# Designing a minibinder for a phosphohistidine phosphatase

The target is a phosphohistidine phosphatase from Candidatus Pelagibacterales, or possibly one domain of it. Its binding site spans a strand and nearby loops and helices, rich in lysine and arginine.

Target sequence: MRHSKSSWNDHNINDFERPLSNRGKKDIKLIIAFLKKKKITFDLAYISSSKRTKQTFKILKNNISCKKIIYSKKFYLCSESFILNTIKNIKKKYKNILIVNHEPCCKNLVLKLIRKNKLSFIKKKFSTSAIAKLVFSIENWENLKNYSGNLTLFKTPKDFR

Starting 79-residue binder: EEIEEEDDDAENAQMAAVHSILLRMSRAERRRLLRRLRRSPGANSPAVQRIIRLVLSYLYDDDDDDYAENYGAADLYDQ

Folding the sequences together gives this model.
Amino acid sequence: MRHSKSSWNDHNINDFERPLSNRGKKDIKLIIAFLKKKKITFDLAYISSSKRTKQTFKILKNNISCKKIIYSKKFYLCSESFILNTIKNIKKKYKNILIVNHEPCCKNLVLKLIRKNKLSFIKKKFSTSAIAKLVFSIENWENLKNYSGNLTLFKTPKDFR
Amino acid sequence: EEIEEEDDDAENAQMAAVHSILLRMSRAERRRLLRRLRRSPGANSPAVQRIIRLVLSYLYDDDDDDYAENYGAADLYDQ
Repeated sequence: MRHSKSSWNDHNINDFERPLSNRGKKDIKLIIAFLKKKKITFDLAYISSSKRTKQTFKILKNNISCKKIIYSKKFYLCSESFILNTIKNIKKKYKNILIVNHEPCCKNLVLKLIRKNKLSFIKKKFSTSAIAKLVFSIENWENLKNYSGNLTLFKTPKDFR
Repeated sequence: EEIEEEDDDAENAQMAAVHSILLRMSRAERRRLLRRLRRSPGANSPAVQRIIRLVLSYLYDDDDDDYAENYGAADLYDQ
């Protein structure tokens, strides 16, 4: 999931501290309504510790069950390879994983993980508040392989406006 | 259960200096900087790649999501 639309109203704050806009706070509610309708819940969430990613997740977690949450600055502007390695170390008991991150990491991670016959995703914009769901037929996260995932869902706020 | 990990203060200071420079740049200047960084001899180094991702963060987050889907955004990916 990419964080929601951020604000540019304060020119004196660094990127890490830049908050959500009012539009961003409104848009995430459209995604949450969809997730609730599909009864999607999470076992483990990895959240970039930037203000905009934390604020995005705060609104989400008030409405969607998430059992364990890890905030780390290591996820702030990290590579998709770093996220992939992090996923491979997840314990077997955590099946539904949420990642709240930034572009280009979100799109690059999806492109690295989806089956090669689904590369039409290259043309899609990973807009703010967008969520992609990939499903893998694996018993353990250490067995995760590139280009093996089925993209079952990709939703943006525009899909509901 | 929520866990927040400690941050690296030395990396924070480096990123703050780069942020100050980027805040003064126009969108066009940021695009030119991105191209120069990608063509540089050290482009594959972890340090340069982190700066590239920061410049990209400014460019992606400054875009209008509804308008930019058809405008200029494609050349930000996989350059």

Structures are predicted, and every effect comes from comparing those models rather than from measurement. Each variant alters the template, meaning the best binder so far.

## Variant 1: Y77K

Q: Binder Y77 hydrogen-bonds to target E103 and rests against P104 and K107. Does Y77K gain or lose affinity?

A: Neither; predicted affinity is conserved, and the template stays. The binder shifts, and the lysine only grazes target N108, suggesting that the tyrosine's contacts are dispensable.

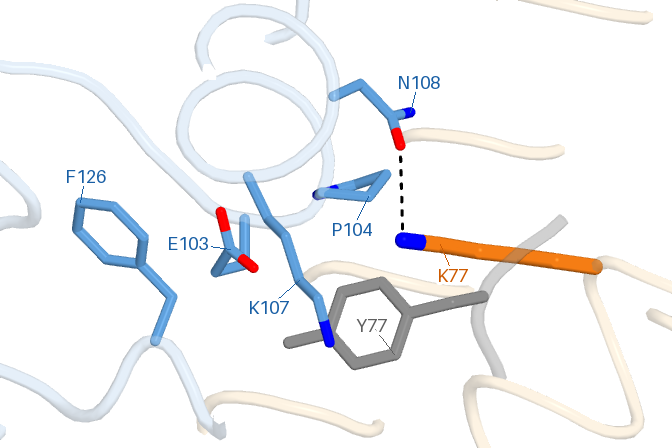
Y77K near target E103, P104, K107 and N108, with the old side chain gray, the new one orange and target residues blue. In every panel, a dashed line is a polar contact in that particular model; the discussion ignores those that don't recur across predictions.

## Variant 2: L56E/D65L/Y77S

Q: Binder L56 and Y77 touch target P104, while D65 forms salt bridges with target R2 and K125. What does L56E/D65L/Y77S do to the strength of the complex?

A: It weakens it in the prediction, leaving no reliable binding mode. Lost packing or lost charge pairing could be responsible.

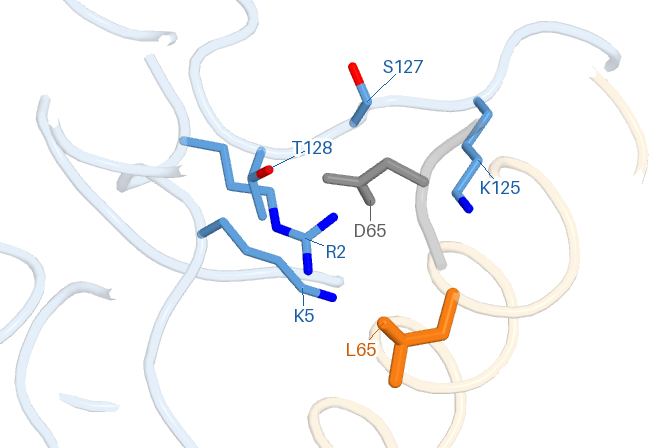
D65L, overlaid on the earlier pose, near target R2, K125 and T128.

## Variant 3: E2Y/N12F/I51L

Q: Binder E2 pairs with target K61, N12 brushes target K73, and I51 has no lasting contact. With E2Y/N12F/I51L, would the complex be more or less stable?

A: Less stable, as modelled, with no dependable placement. Tyrosine cannot keep the salt bridge, though the other changes may also matter.

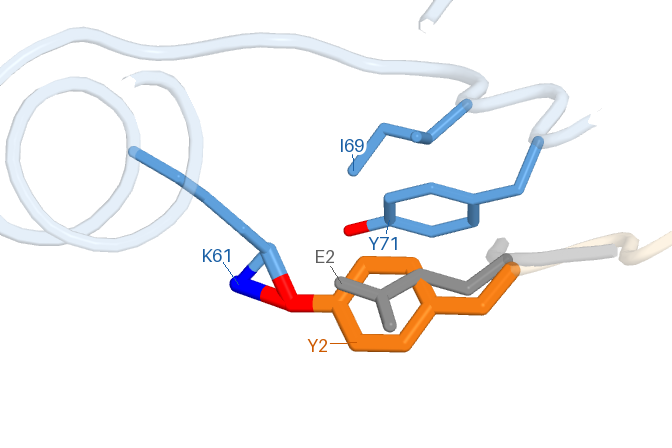
E2Y near target K61, I69 and Y71.

## Variant 4: E2M/E5A/R50L

Q: Binder E2 and E5 pair with target K61 and K74, and R50 skims target Y76. Would E2M/E5A/R50L hurt the binder's grip?

A: Yes, binding is predicted to weaken, and the binder's position becomes uncertain. Removing acids that face lysines is a plausible cause.

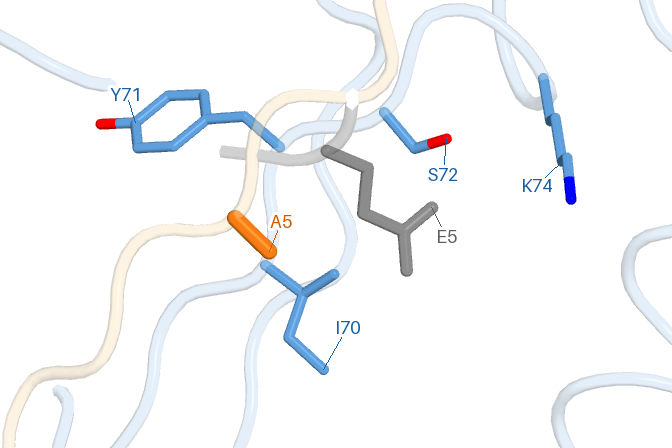
E5A near target I70, Y71, S72 and K74.

## Variant 5: D78S

Q: Binder D78, in the last helix, makes no consistent target contact. Would swapping the template for D78S improve our hit?

A: No, it is computed to be a lateral change. Serine also stays clear of the target, which probably explains the indifference.

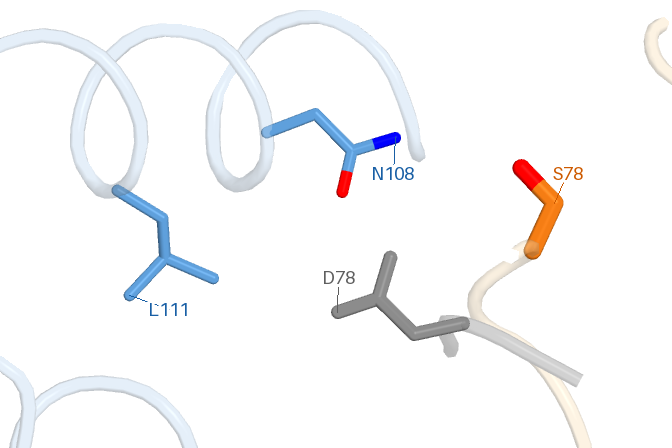
D78S with target N108 and L111.

## Variant 6: R50N/R53H/L54M

Q: In the binder's third helix, R50 skims target Y76, R53 hydrogen-bonds to target L77's backbone, and L54 lies against target D15 and L77. Does R50N/R53H/L54M gain or lose affinity?

A: Neither; modelled affinity holds, and the template stays. Binder N50 and M54 make no lasting contact, but H53 bonds to the backbone of target L77 and C78 and meets P104, perhaps compensating.

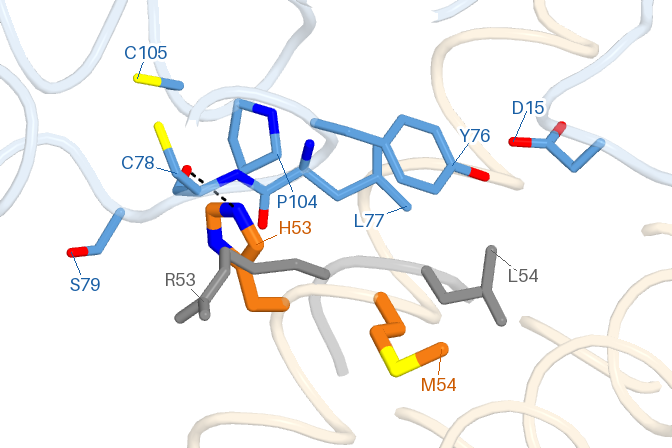
R53H and L54M near target D15, L77, C78 and P104.

## Variant 7: E5G/L54Y/Y77W

Q: Binder E5 binds target Y71, S72 and K74, L54 touches target D15 and L77, and Y77 bonds to target E103. What does E5G/L54Y/Y77W do to the strength of the complex?

A: Nothing notable is predicted. Binder G5 keeps only the backbone bond to target Y71, Y54 keeps leucine's partners, and W77 loses contact. At position 5, the backbone seems to matter more than the side chain.

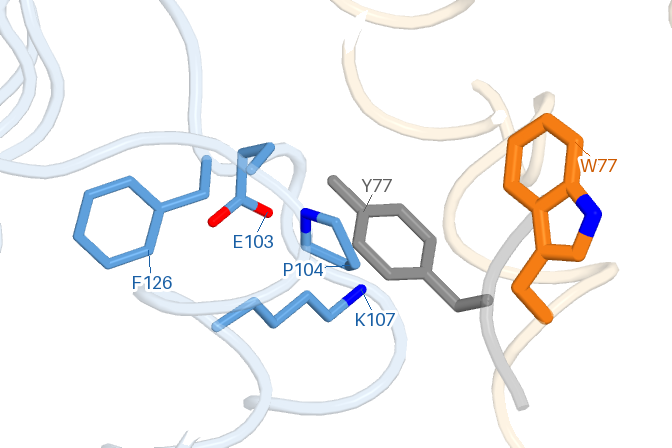
Y77W near target E103, P104 and K107.

## Variant 8: Y58K/D63Q/E69K

Q: Binder Y58 lies against target W8 and D15, D63's backbone bonds to target K5, and E69 grazes target K125. With Y58K/D63Q/E69K, would the complex be more or less stable?

A: Less stable in the model, which finds no convincing arrangement. Losing the aromatic ring may hurt, as may adding positive charge against a basic surface.

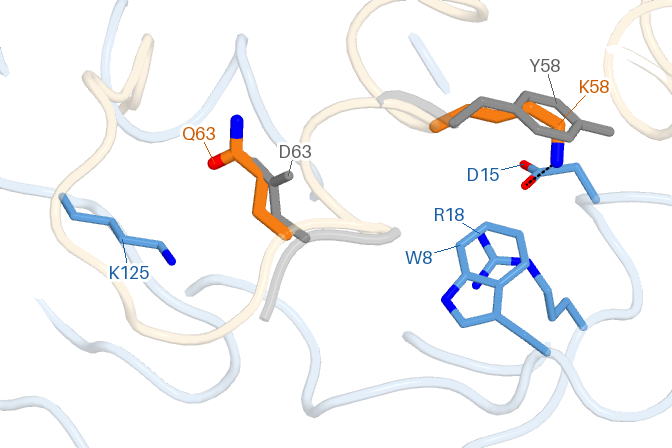
Y58K and D63Q near target W8, D15, R18 and K125.

## Variant 9: D65S

Q: Binder loop residue D65 forms salt bridges with target R2 and K125 and hydrogen-bonds to T128. Would D65S hurt the binder's grip?

A: No, predicted binding holds steady, and the template stays. Serine retains only the backbone bond to target K125. These salt bridges apparently add little, so their loss alone is unlikely to explain variant 2.

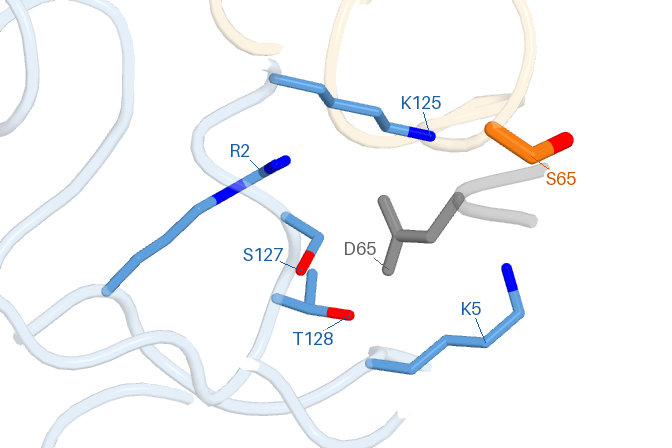
D65S near target R2, K125 and T128.

## Variant 10: E1D/Y58F/Y77R

Q: Binder E1 pairs with the backbone of target K67 and I69, Y58 touches target W8 and D15, and Y77 bonds to target E103. Would swapping the template for E1D/Y58F/Y77R improve our hit?

A: No, it is a predicted setback, with no trustworthy pose. The earlier contacts offer no clear reason: two changes are conservative, and position 77 has already tolerated a positive charge.

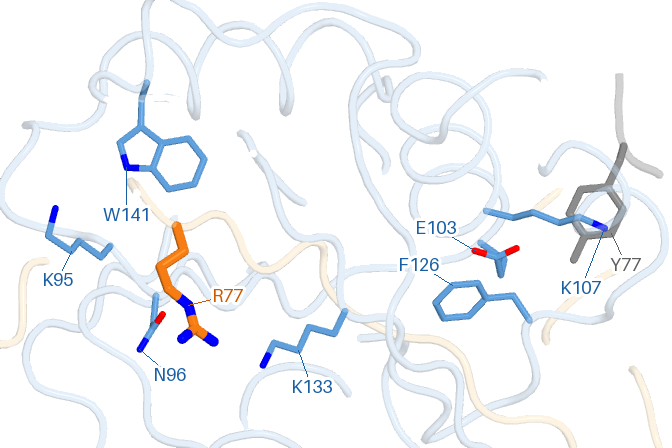
Y77R, overlaid on the earlier pose, with target E103, K107 and F126.

## Variant 11: H19D

Q: H19, in the binder's first helix, rests against target N14 and D15. Does H19D gain or lose affinity?

A: It gains a great deal of predicted affinity and becomes the template. Aspartate keeps those neighbours and hydrogen-bonds to target D15's backbone. Binder Y58 now bonds to that backbone too, and L23 settles against target N12 and I13. A carboxylate is a good acceptor for backbone NH groups, which likely outweighs repulsion from target D15's side chain.

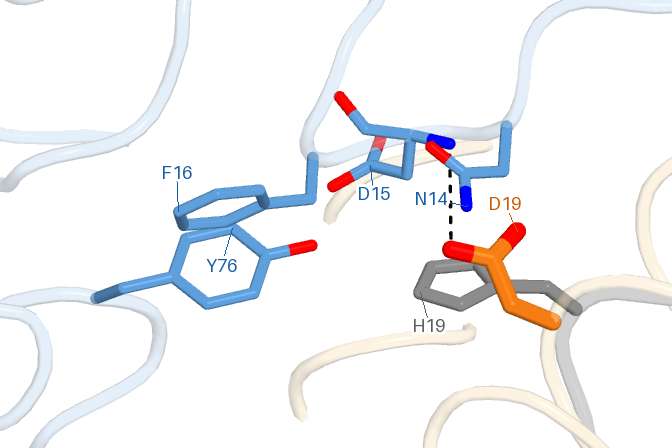
H19D near target N14, D15 and F16.

## Variant 12: I3E/D61G/D64V

Q: Binder I3 pairs with the backbone of target I69 and Y71, and D64's backbone bonds to target K125. Binder D61 forms salt bridges with target R2, R18 and R52 but lies near the like-charged D15. What does I3E/D61G/D64V do to the strength of the complex?

A: It strengthens it in the model, and all three changes join the template. Binder E3 keeps the strand pairing, while G61 and V64 hardly reach the target. The pose shifts: binder E2 and E4 gain hydrogen bonds to target Y71 and S49, and M15 meets target Y76. A more flexible, less acidic loop may allow better seating, but no single change can be credited.

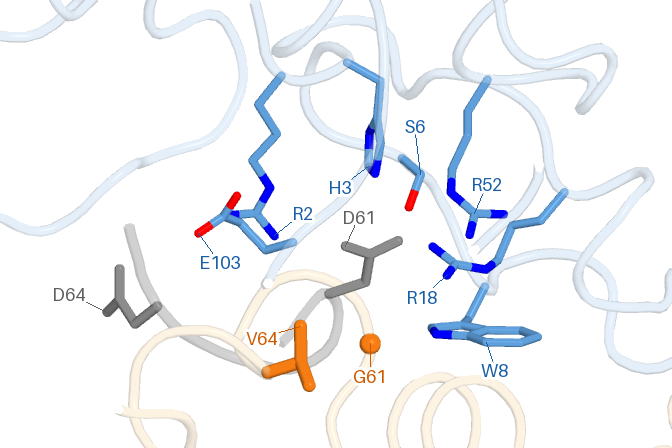
D61G and D64V near target R2, W8, R18, R52 and E103.

## Variant 13: E1F

Q: Binder E1 pairs with the backbone of target K67 and I69 and touches K68. With E1F, would the complex be more or less stable?

A: About equally stable by prediction, so E1 stays. Phenylalanine lies against target K67 and I69, perhaps offsetting the lost backbone bonds and binder E2's lost salt bridge to target K61.

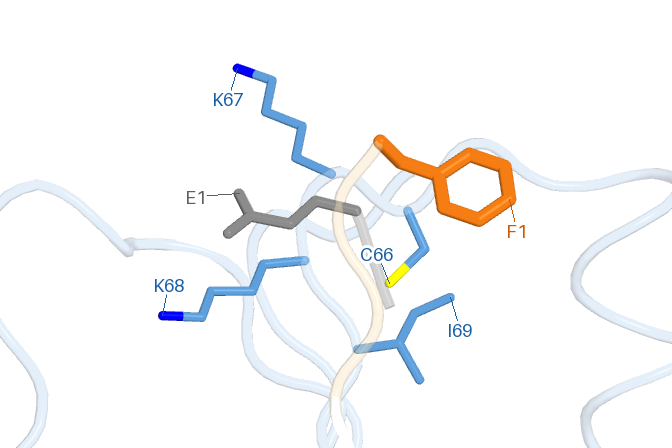
E1F near target K67, K68 and I69.

## Variant 14: D19S

Q: In the current template, binder D19 hydrogen-bonds to the backbone of target D15 and F16. Would D19S hurt the binder's grip?

A: Yes, predicted binding weakens sharply, and no credible pose remains. Serine is short and uncharged, so it probably supplies neither aspartate's hydrogen bonds nor the packing that histidine offered.

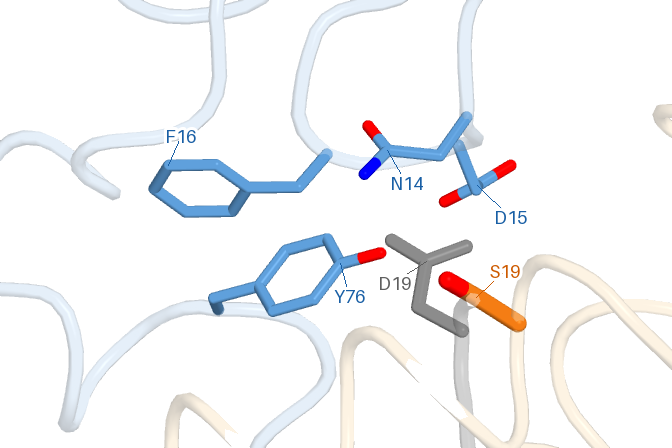
D19S, overlaid on the earlier pose, near target N14, D15 and F16.

## Variant 15: E4D/S20R/L23A

Q: Binder E4 binds target S49 and K54, S20 has no regular partner, and L23 covers target N12, I13 and N14. Would swapping the template for E4D/S20R/L23A improve our hit?

A: No, the model makes it a lateral change. Binder D4 leans on target Y71 instead, R20 brushes target N14, and A23 keeps only N14. The lost contacts appear to be secondary.

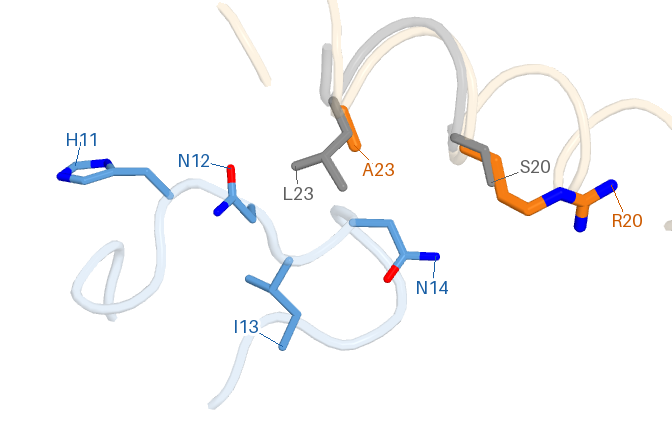
L23A and S20R near target N12, I13 and N14.

## Variant 16: S57I

Q: Binder S57, in the third helix, hydrogen-bonds to target D15 and R18. Does S57I gain or lose affinity?

A: Neither; computed affinity is conserved, so S57 stays. Isoleucine nestles against target W8 and L77, apparently trading hydrogen bonds for hydrophobic packing of similar value.

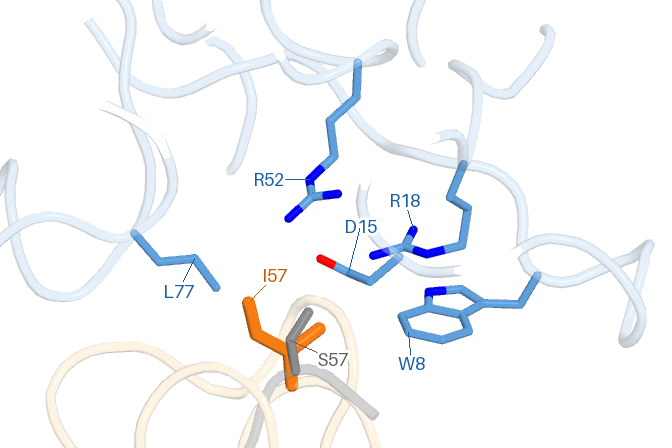
S57I near target W8, D15, R18 and L77.

## Variant 17: A16I

Q: Binder A16, in the first helix, only grazes target K73. What does A16I do to the strength of the complex?

A: Nothing notable is predicted, and the template stays. Isoleucine reaches target F16, but binder M15 loses target Y76, so the effects may cancel.

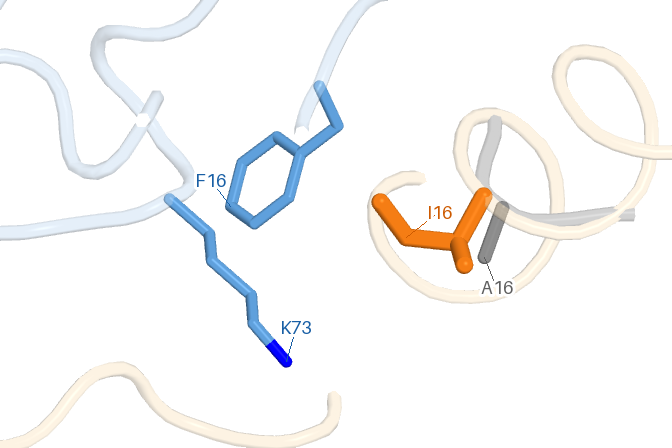
A16I near target F16 and K73.

## What this target wants

The best design is variant 12, carrying I3E/H19D/D61G/D64V. It is predicted to bind far better than the starting binder, with a confidently modelled interface.

Final sequence: EEEEEEDDDAENAQMAAVDSILLRMSRAERRRLLRRLRRSPGANSPAVQRIIRLVLSYLYGDDVDDYAENYGAADLYDQ

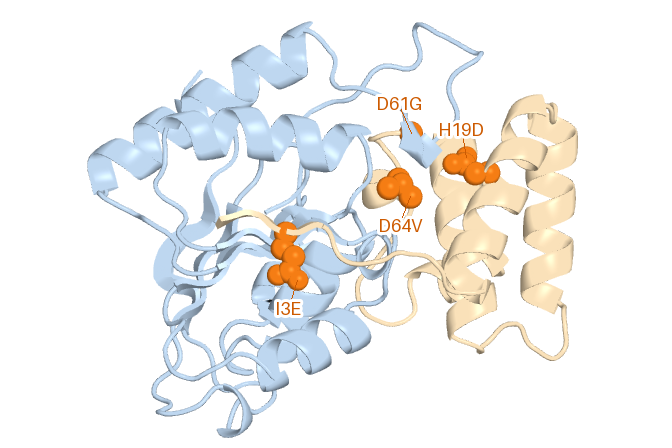
The final complex, with the target pale blue, the binder pale orange and side chains that differ from the start as orange spheres.

Above all, the predictions favor aspartate at binder position 19, bonding to the backbone of target D15 and F16. Nearby, binder Y58 lays its ring against target W8 and bonds to D15's backbone. Binder residues 1 to 5 run along the target's K67 to S72 stretch, where backbone pairing seems more important than most side chains. Binder M15, R50, R53 and L54 gather around target Y76 and L77, with some latitude at the last three.

The models also favor E3, G61 and V64 as a set, leaving binder D62, D65 and D66 to pair with target R18, R2 and K125. Binder position 57 accepts a small polar or a hydrophobic side chain, and positions 77 and 78 seem to contribute little.

The clearest thing to avoid is serine at position 19. Replacing binder E2 or Y58 also calls for caution: every such variant is predicted to bind worse, though neither residue was changed alone.